Scientist: The target is a DUF7700 domain-containing protein from a Planctomycetaceae bacterium.

Target sequence: MIVKEINIGGATFRIEYRTAEEDFGPAIRVFADVNGEARQVLRFDCFADDPHYHYDPTGVNKMFHLDEMTMGCPLEFSLAQIASKTQAMIEKAGFGNTAANINQEQITARVDEIRDLVEQVTEETKAEAAAG

Starting minibinder: QIDISVEEFVNLAVEHKGGKLKDPAYFRKVALKAIHDFDFMDKVIAELEKQAKKKKGKEKKAYEKAIMFARDSKDIVAIDGFQ

Predicted complex (target, then binder):
Amino acid sequence: MIVKEINIGGATFRIEYRTAEEDFGPAIRVFADVNGEARQVLRFDCFADDPHYHYDPTGVNKMFHLDEMTMGCPLEFSLAQIASKTQAMIEKAGFGNTAANINQEQITARVDEIRDLVEQVTEETKAEAAAG
Amino acid sequence: QIDISVEEFVNLAVEHKGGKLKDPAYFRKVALKAIHDFDFMDKVIAELEKQAKKKKGKEKKAYEKAIMFARDSKDIVAIDGFQ
Repeated sequence: MIVKEINIGGATFRIEYRTAEEDFGPAIRVFADVNGEARQVLRFDCFADDPHYHYDPTGVNKMFHLDEMTMGCPLEFSLAQIASKTQAMIEKAGFGNTAANINQEQITARVDEIRDLVEQVTEETKAEAAAG
Repeated sequence: QIDISVEEFVNLAVEHKGGKLKDPAYFRKVALKAIHDFDFMDKVIAELEKQAKKKKGKEKKAYEKAIMFARDSKDIVAIDGFQ
């Protein structure tokens, strides 16, 4: 499985292209330091049939399903949220001390690097599948 | 301001999630306003749930998808501040 990571502003963005039986598409997992350990604090599943994202503002690990007509392309929605709200979403997920160490301005300035990695992972994953 | 009734929006949302939406541009316009009006969306969700209890098969699935759309769209706006 092709997996690529980039660290920006204190968060690590781990990118893969999932080919599950029921759905497929890029996934962006966000990791940050929680009490000295790297933990996933957000996840954006930009899937074809059931796009959604995860975090837990209510303590129950809720999924938020995206409607493409109102929210737009799932990948672009997710990149826009990352570019504008990563720190705030981490805080709302209950990781307030972690959120204090996140530099949102750096993430905003470099979100196109994340987009480029998503495209890279997508292309490499499809090329690997075709070769196999 | 919402210029569509709760009942009309419910019908459009069910048509949308049932794959039978006739005017996507109109629905998108009204939905973007509606998801920012939390009192309106609470009424939409309640009406969808009420009507869904009377449905079966494919029609019930369209209602269930519309409920998920209405709940999650409201929560995305309320929690994360989607424009």

All structures and binding effects here are computed, not measured.

The first design combines H16K, I35L and F69Y. Binder His16 hydrogen-bonds to target Asp67 and touches Met69, Ile35 grazes target Met71, and Phe69 rests on target Asp67 and Thr70. What happens?

Colleague: Predicted affinity falls sharply. No reliable pose emerges, so no single edit can be blamed. The starting design remains our reference.

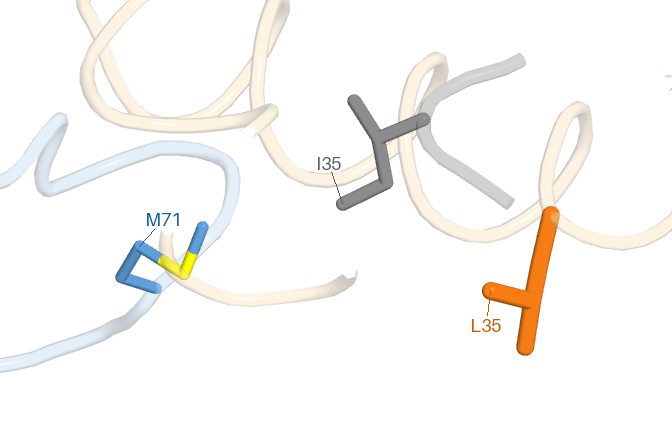
I35L overlaid on the reference pose near Met71, with the old side chain gray, the new one orange and target residues blue. These views use one predicted model apiece and draw its polar contacts as dashes; some don't hold up in repeat predictions, and the text doesn't count them.

Scientist: What about I76L with D80R? Binder Ile76 packs against target Tyr53, Phe64, Met71 and Phe77, while Asp80 hydrogen-bonds to target Tyr53 and Tyr55.

Colleague: The pair is computed to be very unfavorable, and the pose is uncertain. Arginine may suit the nearby target Lys85 poorly, or leucine's different branching may misfit the hydrophobic patch.

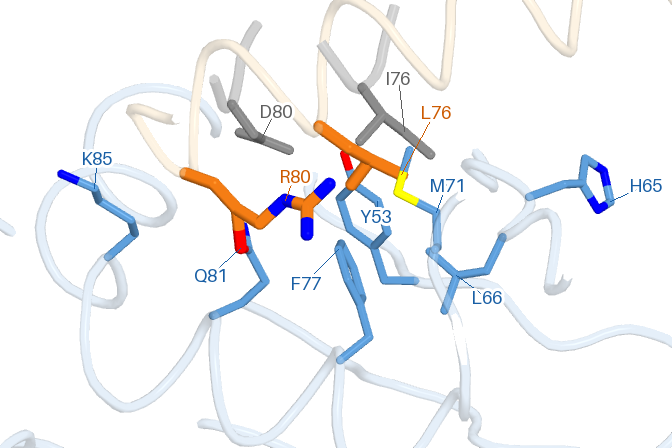
I76L and D80R with target Tyr53, Met71, Phe77 and Lys85.

Scientist: Next come L21W, F27L and D80Y. Binder Leu21 and Phe27 both touch target Met69, and Asp80 bonds to the two target tyrosines.

Colleague: This design is far less likely to bind, by the model. Without a dependable pose, I can only suspect that disturbing both contact areas costs too much.

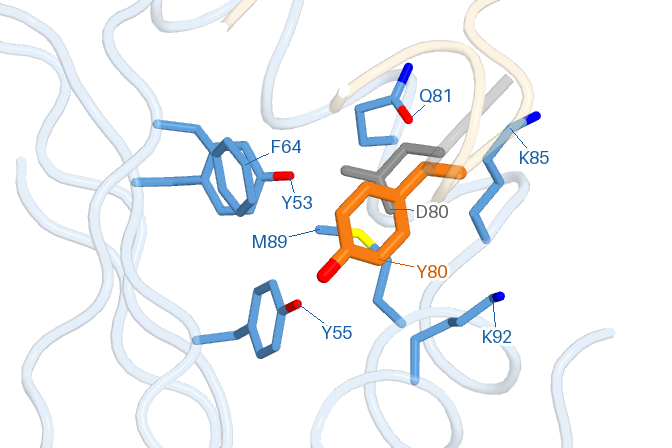
D80Y near target Tyr53, Tyr55 and Lys85.

Scientist: And A31P with D80A? Binder Ala31, in the second helix, brushes target Thr70, and Asp80 again has its tyrosine partners.

Colleague: Predicted affinity falls steeply, with no trustworthy pose. Proline could distort the helix, and alanine's side chain cannot hydrogen-bond. Either might be responsible.

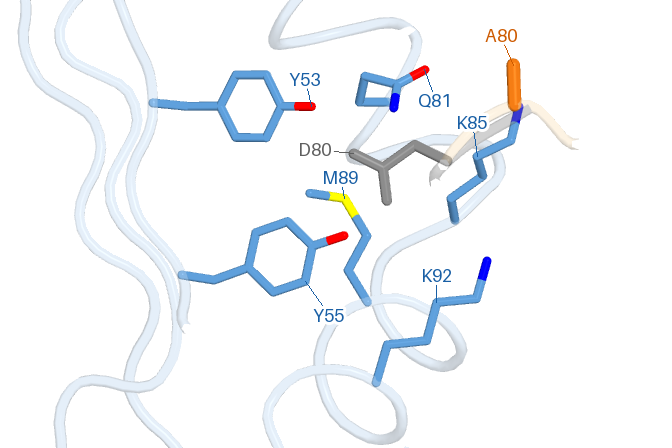
D80A overlaid on the reference pose near target Tyr53 and Tyr55.

Scientist: Take I79L alone. Binder Ile79, in the fourth helix, touches target Pro57 and Phe64, and its backbone hydrogen-bonds to target Lys92.

Colleague: Predicted affinity is essentially unchanged, so the reference stays. Leucine gives up Pro57 but retains Phe64 and the backbone bond, suggesting Pro57 contributes little.

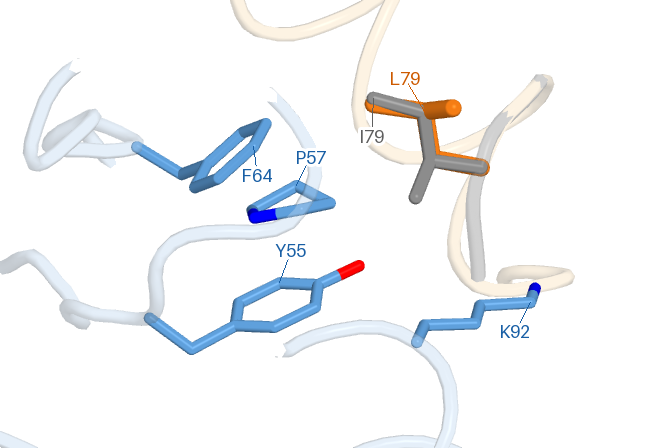
I79L with target Pro57, Phe64 and Lys92.

Scientist: How about L21M, F69L and S73Y? Binder Leu21 meets target Met69, Phe69 covers target Asp67 and Thr70, and Ser73 just reaches target Thr70 and Met71.

Colleague: Together they are computed to be strongly unfavorable. Binder Met21 keeps its contact, and Tyr73 hydrogen-bonds to target Asp67 and Thr70. However, binder Leu69 loses Thr70, and packing on target Phe64 and His65 thins. Perhaps the bulky tyrosine shifts the helix, or leucine cannot replace the ring.

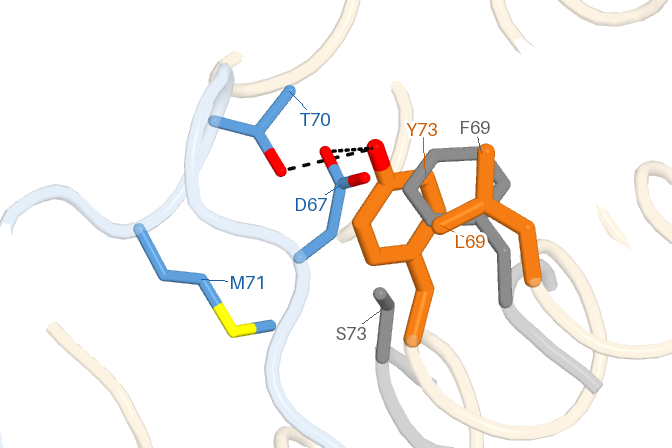
S73Y and F69L with target Asp67, Thr70 and Met71.

Scientist: What does A31V do? The binder's alanine only skims target Thr70.

Colleague: Predicted affinity rises, and this becomes the reference. Valine packs against target Met69 and Thr70, although binder Leu32 loses Thr70. The extra methyl groups probably fill a small gap.

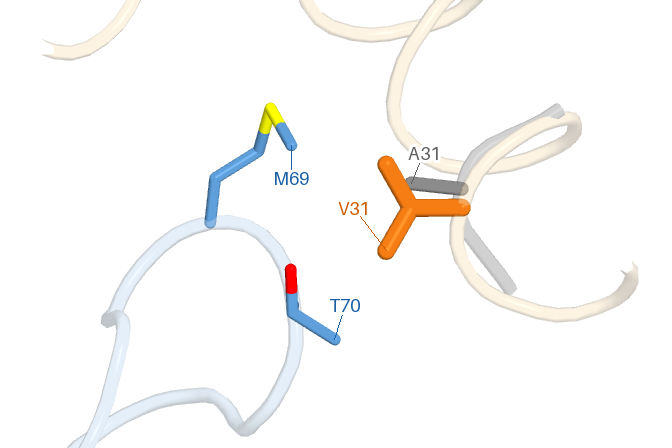
A31V with target Met69 and Thr70.

Scientist: Now I79Y with D80E. Binder Ile79 lies against target Pro57 and Phe64, and Asp80 bonds to target Tyr53 and Tyr55.

Colleague: The pair is computed to be favorable and joins Val31 in the reference. Binder Tyr79 spreads across target Tyr55, Lys62, Phe64 and Lys92. Glu80 keeps both tyrosine bonds, adds one to target Gln81 and forms a salt bridge with target Lys85. The broader ring and the longer acid could each help.

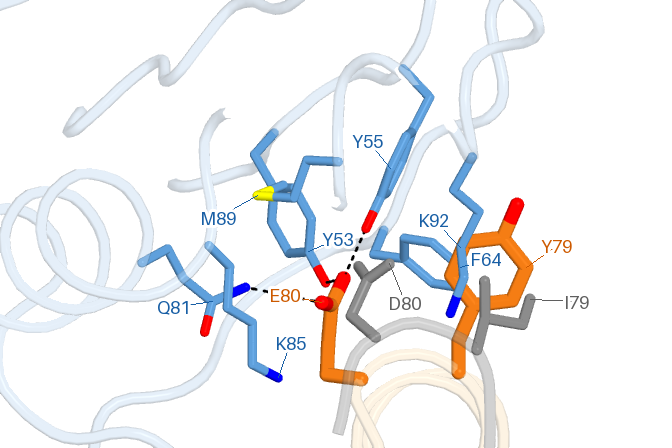
D80E and I79Y with target Tyr53, Tyr55, Phe64, Lys85 and Lys92.

Scientist: Then D75S and E80Q? Binder Asp75 rests on target Phe64, and Glu80 has those hydrogen bonds and the salt bridge.

Colleague: Binding becomes much less likely, by the model. Ser75 still touches Phe64 and Gln80 keeps the hydrogen bonds, but the salt bridge goes, as does some packing on target Thr70. Removing two negative charges near target lysines may be the cost.

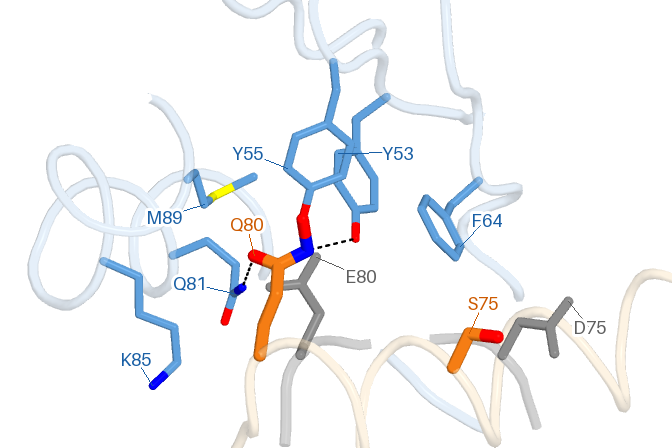
E80Q and D75S with target Tyr53, Tyr55, Phe64 and Lys85.

Scientist: What of D72R? Binder Asp72 touches target Phe64 and His65 and hydrogen-bonds to the His65 backbone.

Colleague: It is computed to be about neutral and isn't kept. Arginine retains only the His65 packing, while binder Ile76 gains target Leu66. This position apparently tolerates either charge.

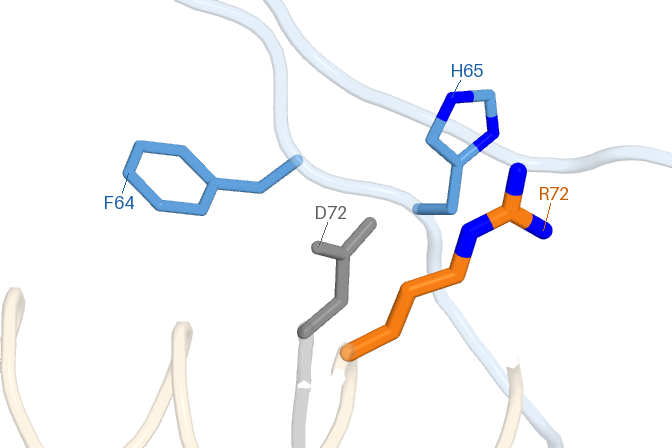
D72R with target Phe64 and His65.

Scientist: And I76V? In the reference, binder Ile76 sits against target Tyr53, Phe64 and Met71.

Colleague: Predicted affinity falls a long way. Valine keeps Phe64 and Met71 but misses Tyr53, and other contacts loosen, including the salt bridge to target Lys85. One carbon fewer probably leaves this hydrophobic patch underfilled.

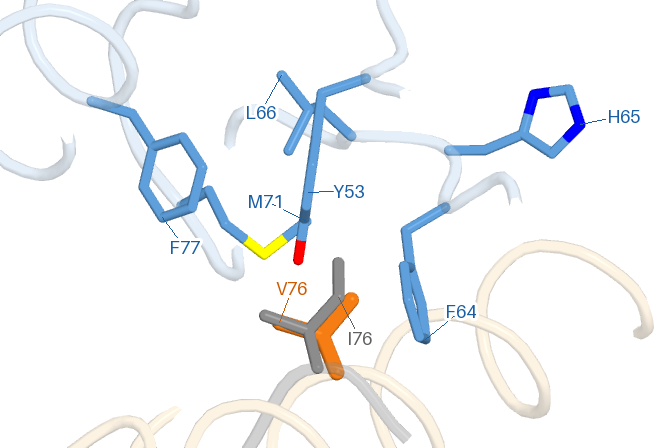
I76V with target Tyr53, Phe64 and Met71.

Scientist: Suppose V31A restores the alanine, where the binder's valine contacts target Met69 and Thr70?

Colleague: The model finds binding about equally likely, and Val31 stays. Alanine makes only glancing contact, so valine's earlier benefit may depend on the rest of the design. The salt bridge to target Lys85 also disappears, which suggests it isn't essential by itself.

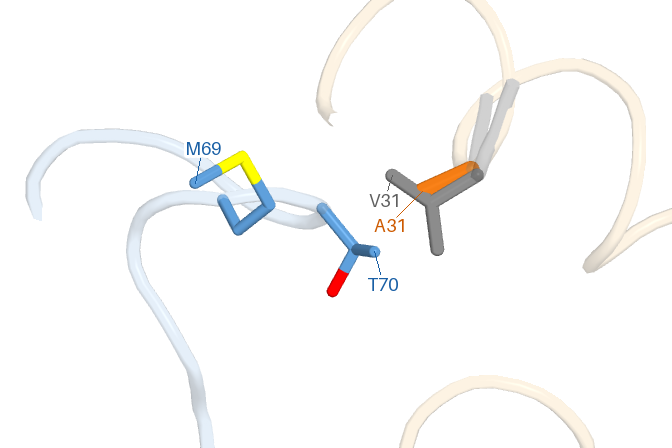
V31A with target Met69 and Thr70.

Scientist: Next are H16Y, M68K and S73Q. Binder His16 bonds to target Asp67 and touches Met69, Met68 leans on target His65, and Ser73 now hydrogen-bonds to target Thr70.

Colleague: Predicted affinity rises, and all three enter the reference. Binder Tyr16 keeps the histidine's contacts, and Lys68 hardly reaches target Asp50 and His65. Gln73 bonds to both Thr70 and the His65 backbone, which binder Asp72 releases. Ile76 trades target Tyr53 for Leu66. Glutamine's reach is a plausible explanation, though its effect isn't isolated.

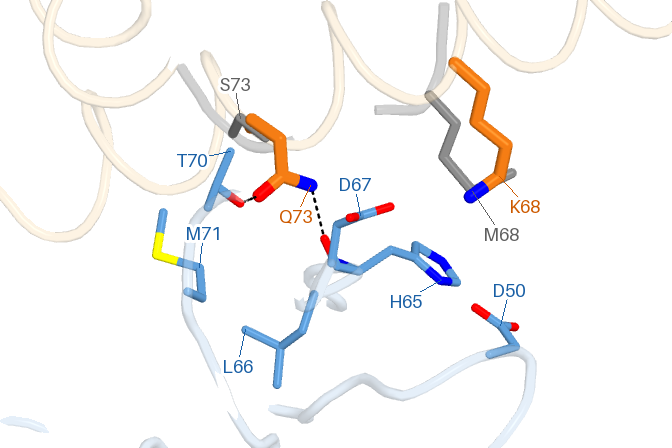
S73Q and M68K with target Asp50, His65 and Thr70.

Scientist: What about F69K, I76M and E80L? Binder Phe69 covers target Asp67, Met69 and Thr70. Ile76 meets target Phe64, Leu66 and Met71, and Glu80 engages target Tyr53, Tyr55 and Lys85.

Colleague: The combination is computed to be highly unfavorable, with no credible pose. Losing an aromatic ring, a branched side chain and an acid together may remove too many anchors.

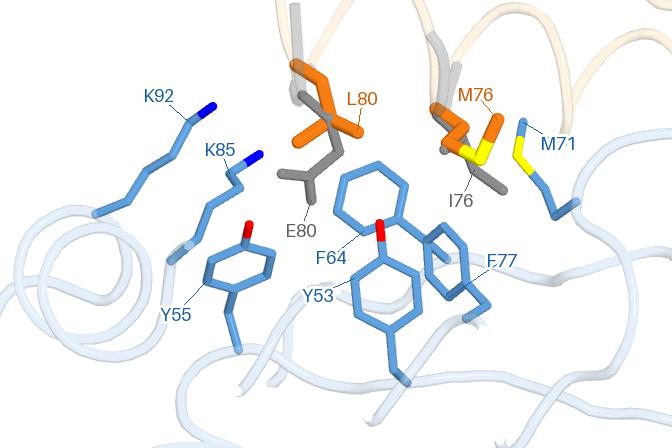
E80L and I76M overlaid on the reference pose near target Tyr53, Tyr55, Phe64 and Lys85.

Scientist: And Y16F? Binder Tyr16 hydrogen-bonds to target Asp67 and packs against it and Met69.

Colleague: Predicted affinity holds roughly level, and tyrosine stays. Phenylalanine keeps the packing without the hydrogen bond, so the hydroxyl seems dispensable.

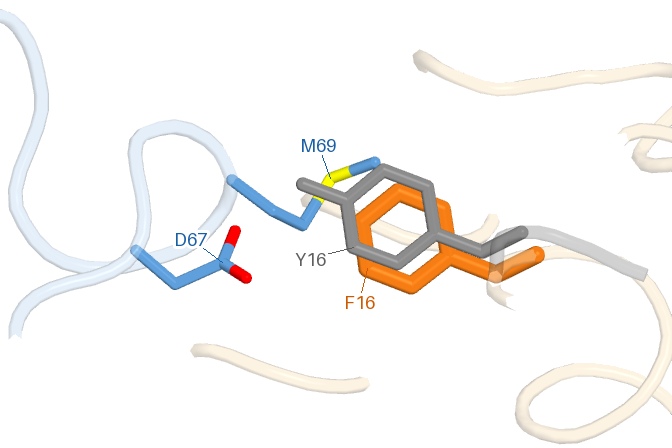
Y16F with target Asp67 and Met69.

Scientist: How do I35E and D75Y fare? Binder Ile35 now contacts target Thr70, and Asp75 touches target Phe64.

Colleague: By the model, this design is much less likely to bind. Glu35 finds no lasting partner, Tyr75 scarcely meets Phe64, and binder Gln73 loses its bond to the target backbone. Lost hydrophobic packing at 35 or a poorly fitting ring at 75 could explain it.

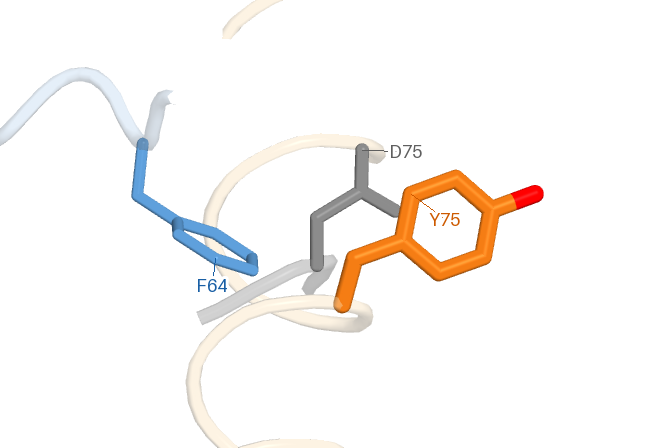
D75Y with target Phe64.

Scientist: What about R28V? Binder Arg28 hydrogen-bonds to the backbone of target Glu68 and Met69, and packs against Met69.

Colleague: Predicted affinity falls heavily. Valine still touches Met69 but cannot make those hydrogen bonds, which probably help hold the second helix against the target.

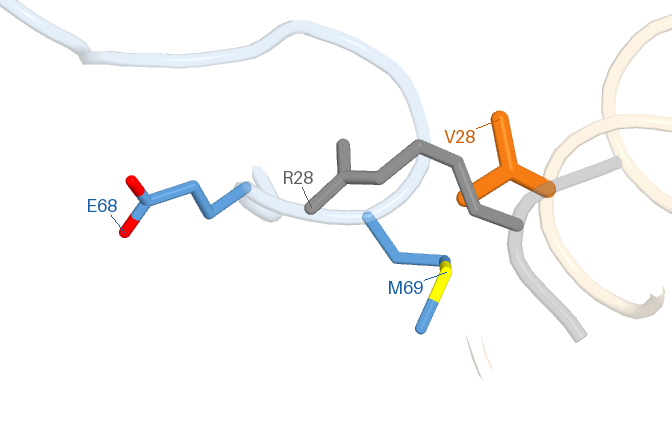
R28V with target Glu68 and Met69.

Scientist: Which design is best overall?

Colleague: The reference carrying H16Y, A31V, M68K, S73Q, I79Y and D80E. It has a confidently modelled interface and is predicted to bind far better than the start.

Final sequence: QIDISVEEFVNLAVEYKGGKLKDPAYFRKVVLKAIHDFDFMDKVIAELEKQAKKKKGKEKKAYEKAIKFARDQKDIVAYEGFQ

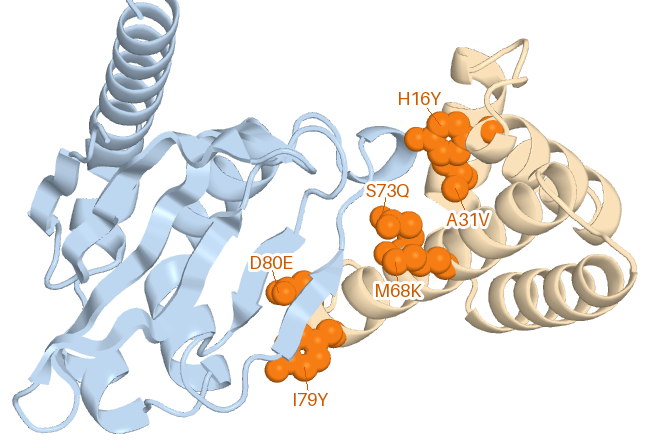
The final complex, with the target pale blue, the binder pale orange and changed side chains as orange spheres.

Scientist: So what does this target want from a binder?

Colleague: The predictions favor covering two areas. Around target Asp67 to Thr70, they favor binder Arg28 bonding to the backbone, rings at 16 and 69, and hydrophobic packing from Phe27, Val31 and Ile35, with Gln73 supplying hydrogen bonds.

Across target Phe64, Met71, Tyr53 and Tyr55, they favor isoleucine at binder position 76, with tyrosine at 79 paired with glutamate at 80, which reaches both target tyrosines and Lys85.

The clearest things to avoid are valine at 28 or 76, since each lowers predicted affinity sharply on its own. Replacing Phe69, Asp75 or the acid at 80 also looks risky, though that evidence comes only from combined edits. The charge at 72 and the hydroxyl at 16 appear to matter little.